Designing a nanobody against a Methanomicrobiales glutaredoxin

Target, glutaredoxin from Methanomicrobiales (possibly one domain of the protein): MSDSKNIIVYSLEVCPNCEILKSYLQKKEIMYTERSLDDPEALTDLRMNGIFVMEAPVLQIDEEYLTSKEIFAHGEVQNSVEELCKR

Starting nanobody, numbered sequentially along the chain: QVQLQESGGGLVQAGGSLRLSCAVSGSTSSIIFLDWYRQAPGKQRELVASLHSGGRANYADSVKGRFTITRDNAKNTVYLQMNSLKPEDTAVYYCHADARNPYLPYAFEEYWGQGTQVTVSS

Predicted starting complex, target first:
Amino acid sequence: MSDSKNIIVYSLEVCPNCEILKSYLQKKEIMYTERSLDDPEALTDLRMNGIFVMEAPVLQIDEEYLTSKEIFAHGEVQNSVEELCKR
Amino acid sequence: QVQLQESGGGLVQAGGSLRLSCAVSGSTSSIIFLDWYRQAPGKQRELVASLHSGGRANYADSVKGRFTITRDNAKNTVYLQMNSLKPEDTAVYYCHADARNPYLPYAFEEYWGQGTQVTVSS
Repeated sequence: MSDSKNIIVYSLEVCPNCEILKSYLQKKEIMYTERSLDDPEALTDLRMNGIFVMEAPVLQIDEEYLTSKEIFAHGEVQNSVEELCKR
Repeated sequence: QVQLQESGGGLVQAGGSLRLSCAVSGSTSSIIFLDWYRQAPGKQRELVASLHSGGRANYADSVKGRFTITRDNAKNTVYLQMNSLKPEDTAVYYCHADARNPYLPYAFEEYWGQGTQVTVSS
């Protein structure tokens, strides 16, 4: 039995890549919670962990963070994201 | 565009106090956070204090209870009051702003001041 990872999508309401990521995770049956980058607590938490947000989304997998540049290649979610979420 | 200019740095004895100022100008309505960072020689830059536009402040553990970030809206100035200073507080202190990108609603911009040196002698 694989342990459940703490997966958090940091998103904004008007954000095409956020919708692509959430749809990807839903299709892969990966459970996640969502935090809004309009919430000052969410931005503060990211900044206190050394993450400056250049653009939404940011994906947190336990203690690791992926920026939009690390999540996407050529407009699509990179294949490694599923592996990281399920490891 | 946001411009940030720090002042108030200098030499102070351990146990002393110092107040840093950051003059904020330009397109300030997009600012989400105004912050102080510091960088000691050979160290990575670290967040010291953060002030959300709604007024909430957060602090690094190493400075809690000793440092206070405040804002004077009339002067468009952010302050860092530093009390009970220690030699390990010696660093260049930078004013910083996080702002929403005006053209891409899902993107953010950051702005940096040039820094002000704080030296705490024993």

Nothing here was tested at the bench: all structures and all effects on binding are a model's predictions.

What happens when the nanobody's Arg56 is changed to His in CDR2, together with Arg100 to Leu in CDR3?

Prediction: The variant ranks far lower than the starting design, which remains the baseline. Arg56 originally forms a salt bridge with target Glu41, while Arg100 pairs with target Asp38 and rests against Leu12. The variant cannot be placed reliably on the target. Losing positive charge opposite these acids is a plausible cause, though neither replacement can be blamed separately.

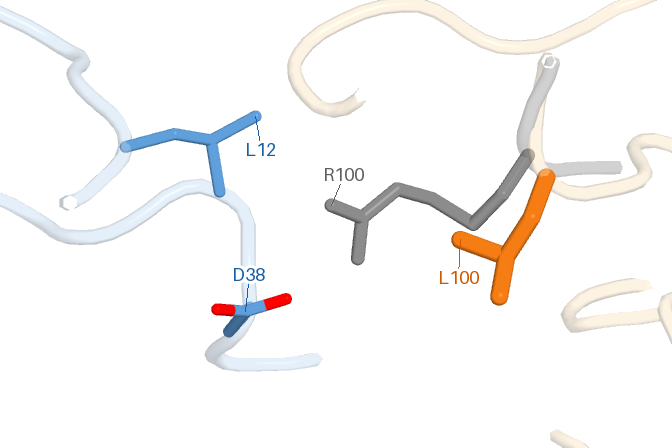
Arg100 to Leu near target Leu12 and Asp38, with the variant laid onto the earlier pose (old side chain gray, new one orange, target residues blue). The close-ups each come from a single predicted structure, whose polar contacts are dashed; the description keeps to bonds found in a majority of the models.

How does Phe33 to Trp in CDR1 fare alongside Tyr106 to Phe in CDR3?

Prediction: The pair is predicted to be very damaging. In the baseline, Phe33 lies against target Pro40, Leu43 and Arg47. Tyr106 covers target Cys15 and Pro16, and its backbone hydrogen-bonds to that of target Ala56. The variant yields no dependable binding arrangement, so it is unclear whether the added bulk or the missing hydroxyl is responsible.

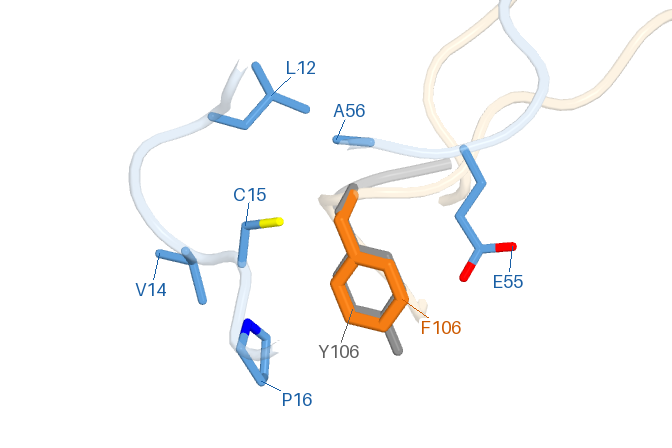
Tyr106 to Phe, shown with target Cys15, Pro16 and Ala56.

What about Tyr106 to Ile alone?

Prediction: This replacement is predicted to be harmful, and the model no longer settles on a convincing complex. Ile is hydrophobic, but its short, branched shape may be a poor substitute for a flat ring lying over target Cys15 and Pro16.

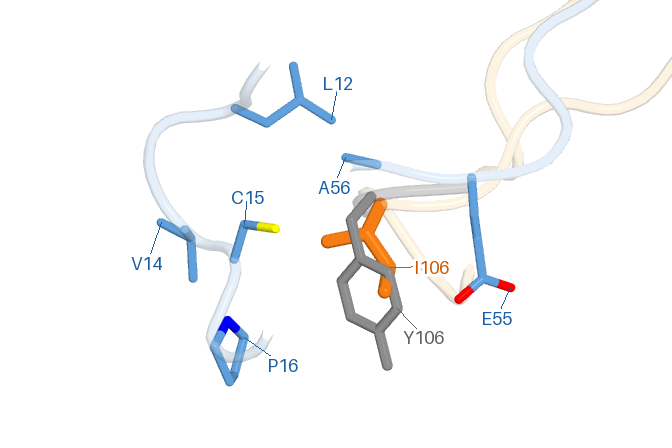
Tyr106 to Ile beside target Cys15, Pro16 and Ala56.

And Tyr106 to Phe alone?

Prediction: Predicted binding is essentially unchanged, and the baseline stays. Phe keeps the contacts with target Cys15 and Pro16 and the backbone bond to Ala56, so the hydroxyl appears dispensable. This also points to Trp33 as the trouble in the earlier pair, perhaps because it is too large for its place.

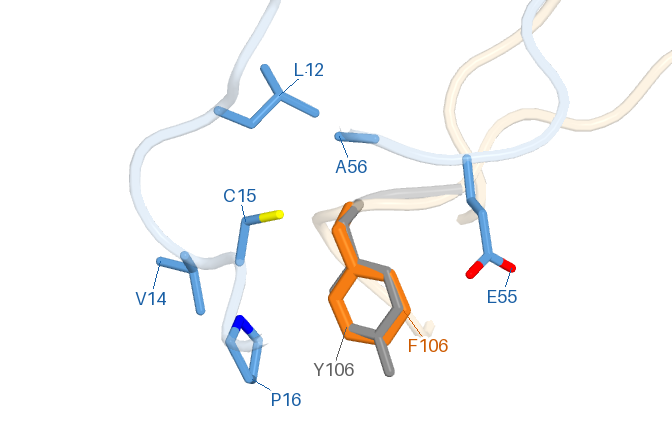
Tyr106 to Phe, with target Cys15, Pro16 and Ala56 nearby.

What is the effect of Ala107 to Arg with Phe108 to Val, both in CDR3?

Prediction: The predicted effect is negative. Ala107 only grazes target Met54 and Glu55, whereas Arg forms a salt bridge with Glu55. Val108 keeps the backbone hydrogen bond to target Met54 and touches that residue, but gives up the ring's contacts with target Leu12, Leu37 and Val53. The new charge pair probably cannot make up for uncovering this hydrophobic patch.

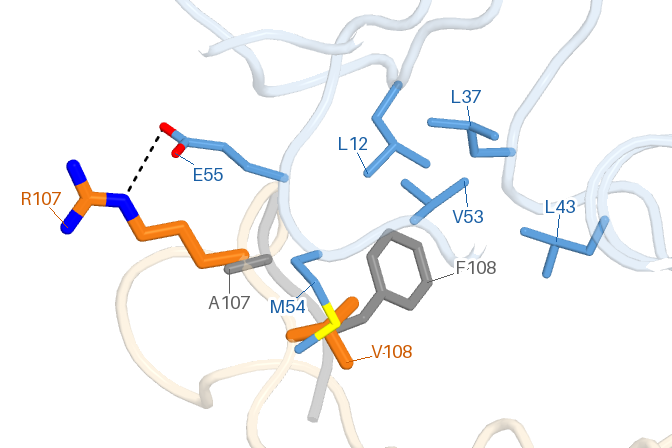
Phe108 to Val and Ala107 to Arg, with target Leu12, Leu37, Val53, Met54 and Glu55.

How does the design respond to Leu34 to Met in CDR1 with Tyr106 to Trp?

Prediction: It ranks higher, and both replacements enter the baseline. Neither Leu nor Met at position 34 touches the target consistently. Trp106 has the same partners as Tyr: target Cys15, Pro16 and the Ala56 backbone. A broader ring may cover them better, or Met34 may help from within the nanobody; the contacts do not distinguish these possibilities.

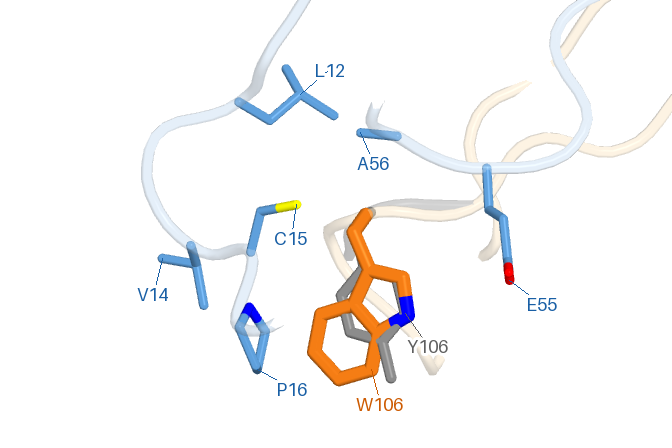
Tyr106 to Trp next to target Cys15, Pro16 and Ala56.

What follows from Trp106 to Ile combined with Ala107 to Trp?

Prediction: Predicted binding is greatly reduced, and the pose becomes uncertain. The ring over target Cys15 and Pro16 is removed, and a bulky one appears where Ala just brushes target Met54 and Glu55. The result agrees with the earlier Ile106 variant, although Trp107 may add a penalty of its own.

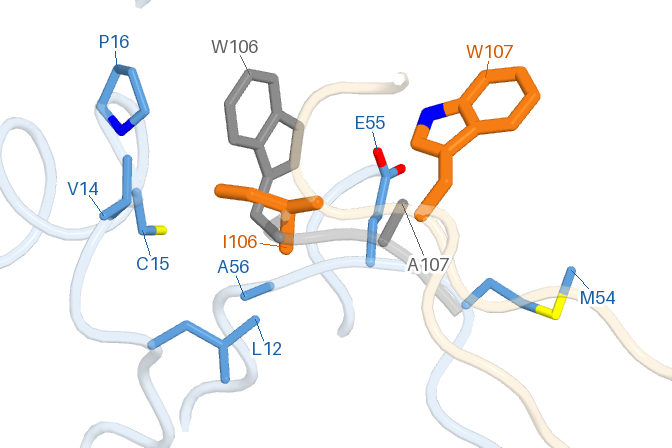
Trp106 to Ile and Ala107 to Trp, with target Cys15, Pro16, Met54 and Glu55.

What does His52 to Asn do in CDR2?

Prediction: It is predicted to be advantageous and is carried forward. His rests against target Pro40; Asn keeps that contact and adds hydrogen bonds to target Glu41 and Thr44. Its compact amide can both donate and accept hydrogen bonds, which seems to suit this polar face of the helix. Nearby, the nanobody's Ile32 now reaches target Pro40, and its Phe33 and Arg56 reach target Thr44, although its Glu110 leaves target Phe52.

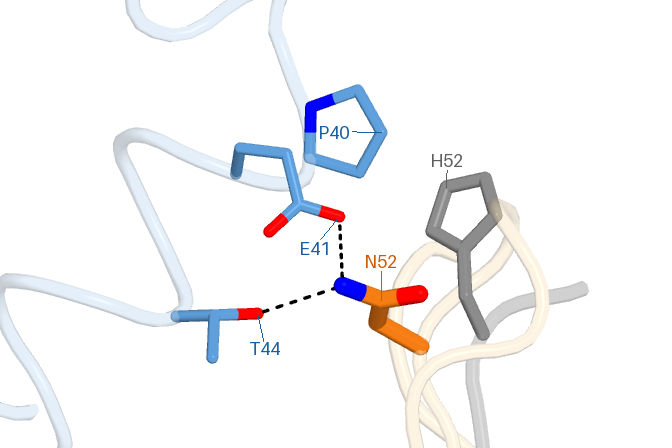
His52 to Asn among target Pro40, Glu41 and Thr44.

How does Phe33 to Ile compare with this baseline?

Prediction: It ranks lower. Phe33 spans target Leu43, Thr44 and Arg47, while Ile reaches only Leu43. The nanobody's Ser50 also loses its hydrogen bond to target Arg47, and new contacts from framework residues Tyr37 and Leu47 do not appear to compensate. Taken with the Trp33 result, this suggests that Phe is about the right size.

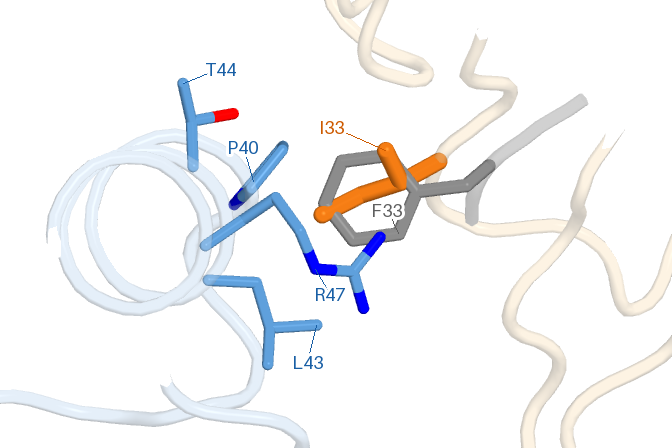
Phe33 to Ile, shown with target Pro40, Leu43, Thr44 and Arg47.

What comes of Ser53 to Thr in CDR2?

Prediction: The predicted effect is negative. Both side chains make only glancing contact with target Pro40, but the nanobody's Ile32 loses touch with that proline. The extra methyl group may shift the neighboring loops, though the contacts offer little explanation.

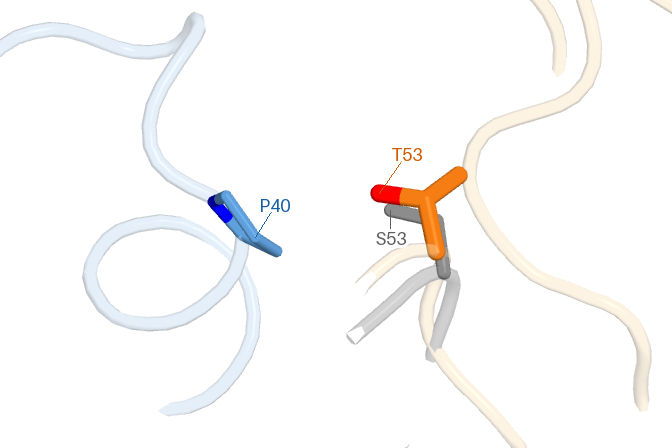
Ser53 to Thr near target Pro40.

What if Pro102 to Arg in CDR3 accompanies Trp106 to Tyr?

Prediction: This combination is predicted to be highly damaging. Position 102 has no lasting contact with the target in either form, and Tyr106 retains target Cys15, Pro16 and the backbone bond to Ala56. The contacts therefore do not explain the drop. Proline may help hold CDR3 in shape, and the smaller ring at 106 may also contribute.

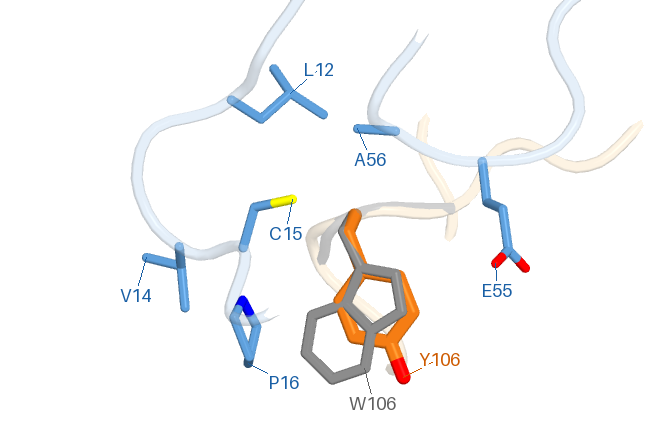
Trp106 to Tyr beside target Cys15, Pro16 and Ala56.

Where does Asp98 to Trp with Pro105 to Ile, both in CDR3, leave the design?

Prediction: Predicted binding is reduced. Trp98 gains hydrophobic contact with target Phe52, Val53 and Met54, but sacrifices the salt bridge between Asp98 and target Arg47. Ile105 touches target Val14 just as Pro does. The lost charge pair is a likely cost, as is a looser loop without the proline.

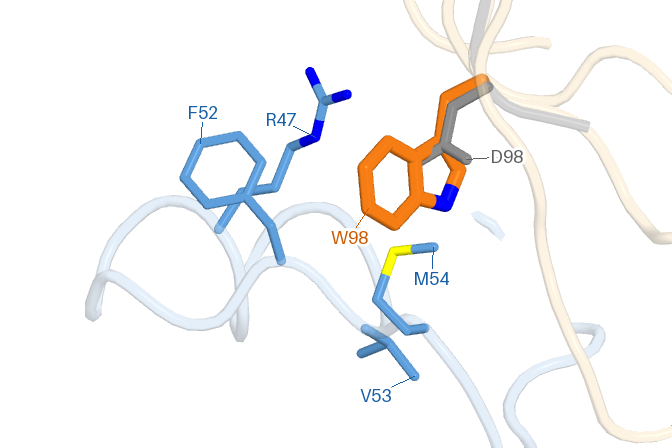
Asp98 to Trp, with target Arg47, Phe52, Val53 and Met54.

What is the result of Gly54 to Asp in CDR2?

Prediction: The variant ranks lower. Position 54 stays at the fringe of target Pro40, but other links disappear: nanobody Ser50 to target Arg47, nanobody Asn52 to target Glu41, and nanobody Ile32 to target Pro40. The turn may need glycine's flexibility, and a negative charge may be unwelcome near the target's acidic residues.

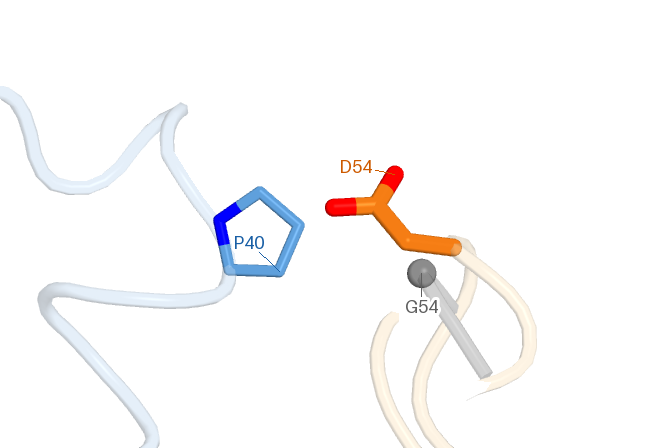
Gly54 to Asp near target Pro40.

How do Ser53 to Pro and Pro105 to Leu work together?

Prediction: They are predicted to be very harmful. Pro53 makes fuller contact with target Pro40 than Ser does, but the nanobody's Ile32 and Asn52 both lose that residue, and Asn52 no longer bonds to target Glu41. Leu105 keeps the contact with target Val14. Adding a proline to one loop and removing one from another could distort either.

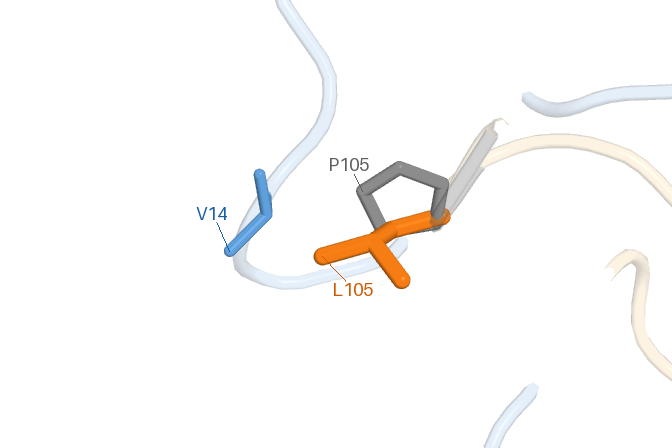
Pro105 to Leu beside target Val14.

What happens with Arg56 to Asn and Phe108 to Trp?

Prediction: The predicted effect is negative. In the baseline, Arg56 forms salt bridges with target Glu41 and Asp45 and lies along Thr44; Asn manages only a hydrogen bond to Glu41. Trp108 preserves the Phe contacts with target Leu12, Leu37, Leu43, Val53 and Met54 and adds Glu55. The missing charge looks the likelier cause, but Trp108 is not tested alone.

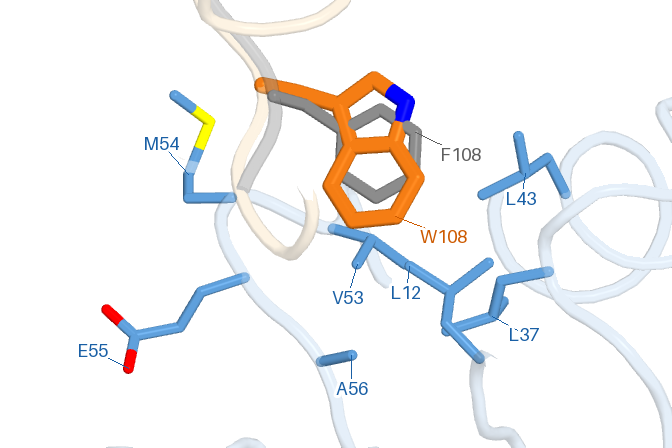
Phe108 to Trp, with target Leu12, Leu37, Leu43, Val53, Met54 and Glu55.

What about Asp98 to Glu with Phe108 to Leu?

Prediction: The pair ranks far lower. Glu98 maintains the salt bridge to target Arg47 and also touches Met54. Leu108 keeps target Leu43, Val53 and Met54 but, like Val before it, misses Leu12 and Leu37. This suggests that a ring is needed to span the patch, though the longer acid at 98 may share the blame.

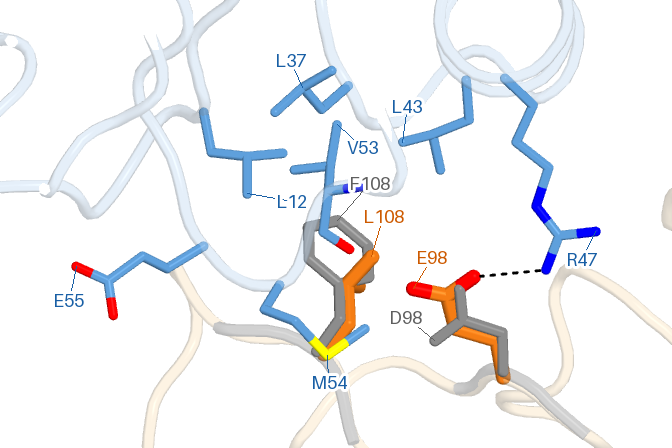
Phe108 to Leu and Asp98 to Glu, with target Leu12, Leu37, Arg47 and Met54.

How does Phe33 to Ile fare when joined by Arg56 to Lys?

Prediction: The combination is predicted to be harmful. Ile33 again reaches only target Leu43. Lys56 keeps the salt bridge to target Glu41 but loses Asp45 and Thr44, and hydrogen bonds from the nanobody's Ser50 and Asn52 drop out. Since Ile33 already ranks lower alone, the effect of Lys remains unsettled.

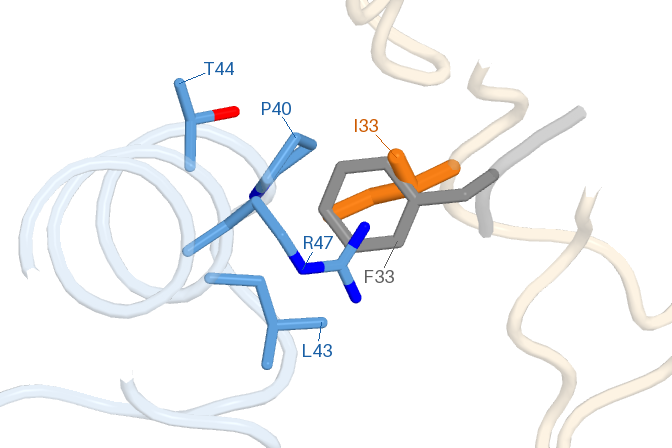
Phe33 to Ile near target Leu43, Thr44 and Arg47.

What does Arg56 to Phe do by itself?

Prediction: Predicted binding is sharply reduced. The salt bridges to target Glu41 and Asp45 vanish, Phe finds no stable partner, and the nanobody's Asn52 loses its bond to target Glu41. This lone replacement supports the inference that the acidic side of the helix favors a long, positively charged side chain.

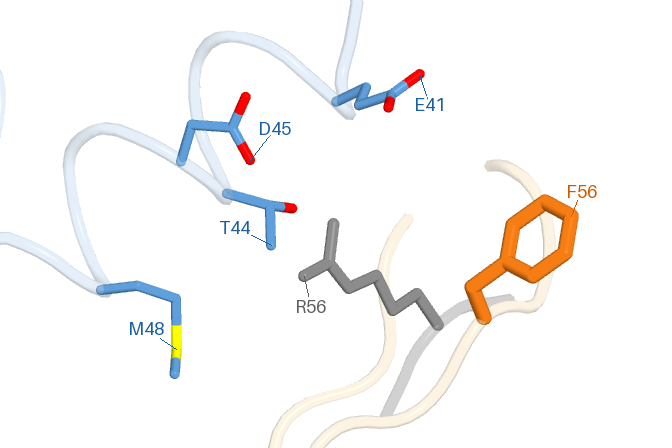
Arg56 to Phe, with target Glu41, Thr44, Asp45 and Met48.

What is the effect of Ile32 to Lys in CDR1?

Prediction: It is predicted to be helpful and joins the baseline. Ile touches target Pro40 and Leu43. Lys gives up Pro40, keeps Leu43 and forms a salt bridge with target Asp38, which also pairs with the nanobody's Arg100. Its hydrocarbon stem can apparently serve the leucine while its charged tip reaches the acid.

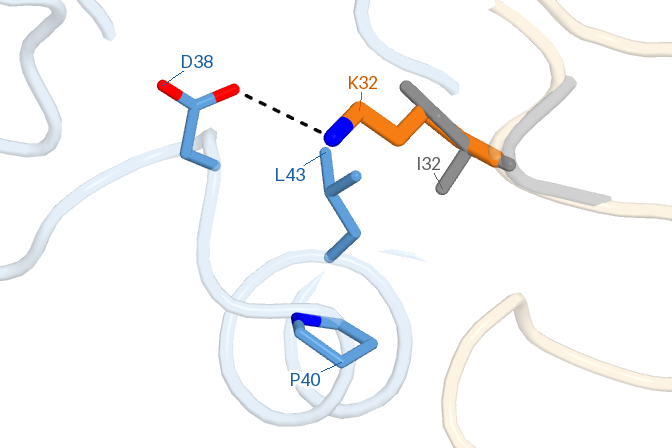
Ile32 to Lys among target Asp38, Pro40 and Leu43.

The best design overall carries Ile32 to Lys, Leu34 to Met, His52 to Asn and Tyr106 to Trp. It ranks far higher than the start, and its interface is predicted with confidence.

Final nanobody: QVQLQESGGGLVQAGGSLRLSCAVSGSTSSIKFMDWYRQAPGKQRELVASLNSGGRANYADSVKGRFTITRDNAKNTVYLQMNSLKPEDTAVYYCHADARNPYLPWAFEEYWGQGTQVTVSS

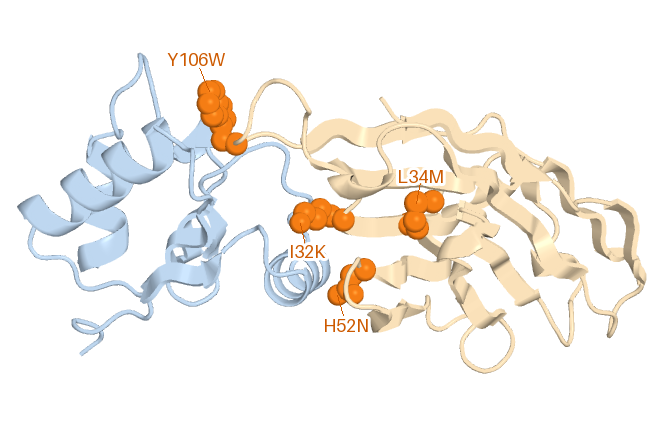
The whole final complex, with the target pale blue, the nanobody pale orange and the side chains that differ from the start as orange spheres.

Against this target, the predictions favor a binder that complements its charges. Lys32 and Arg100 meet target Asp38, Arg56 meets target Glu41, and Asp35 and Asp98 pair with target Arg47, aided by a hydrogen bond from Ser50. A small amide at binder position 52 suits target Pro40, Glu41 and Thr44.

They also favor aromatic rings on the binder: Phe33 against target Leu43, Thr44 and Arg47; a ring at 106, with Trp in the best design, over target Cys15 and Pro16; and Phe108 across target Leu12, Leu37, Leu43, Val53 and Met54. The backbone at 106 and 108 anchors CDR3 to target Ala56 and Met54.

The predictions argue against trading those rings for aliphatic side chains, enlarging binder position 33, removing the charge at 56, or altering Ser53 and Gly54. With less certainty, since the evidence comes from paired replacements, they also favor keeping the binder's Asp98, Arg100, Pro102 and Pro105.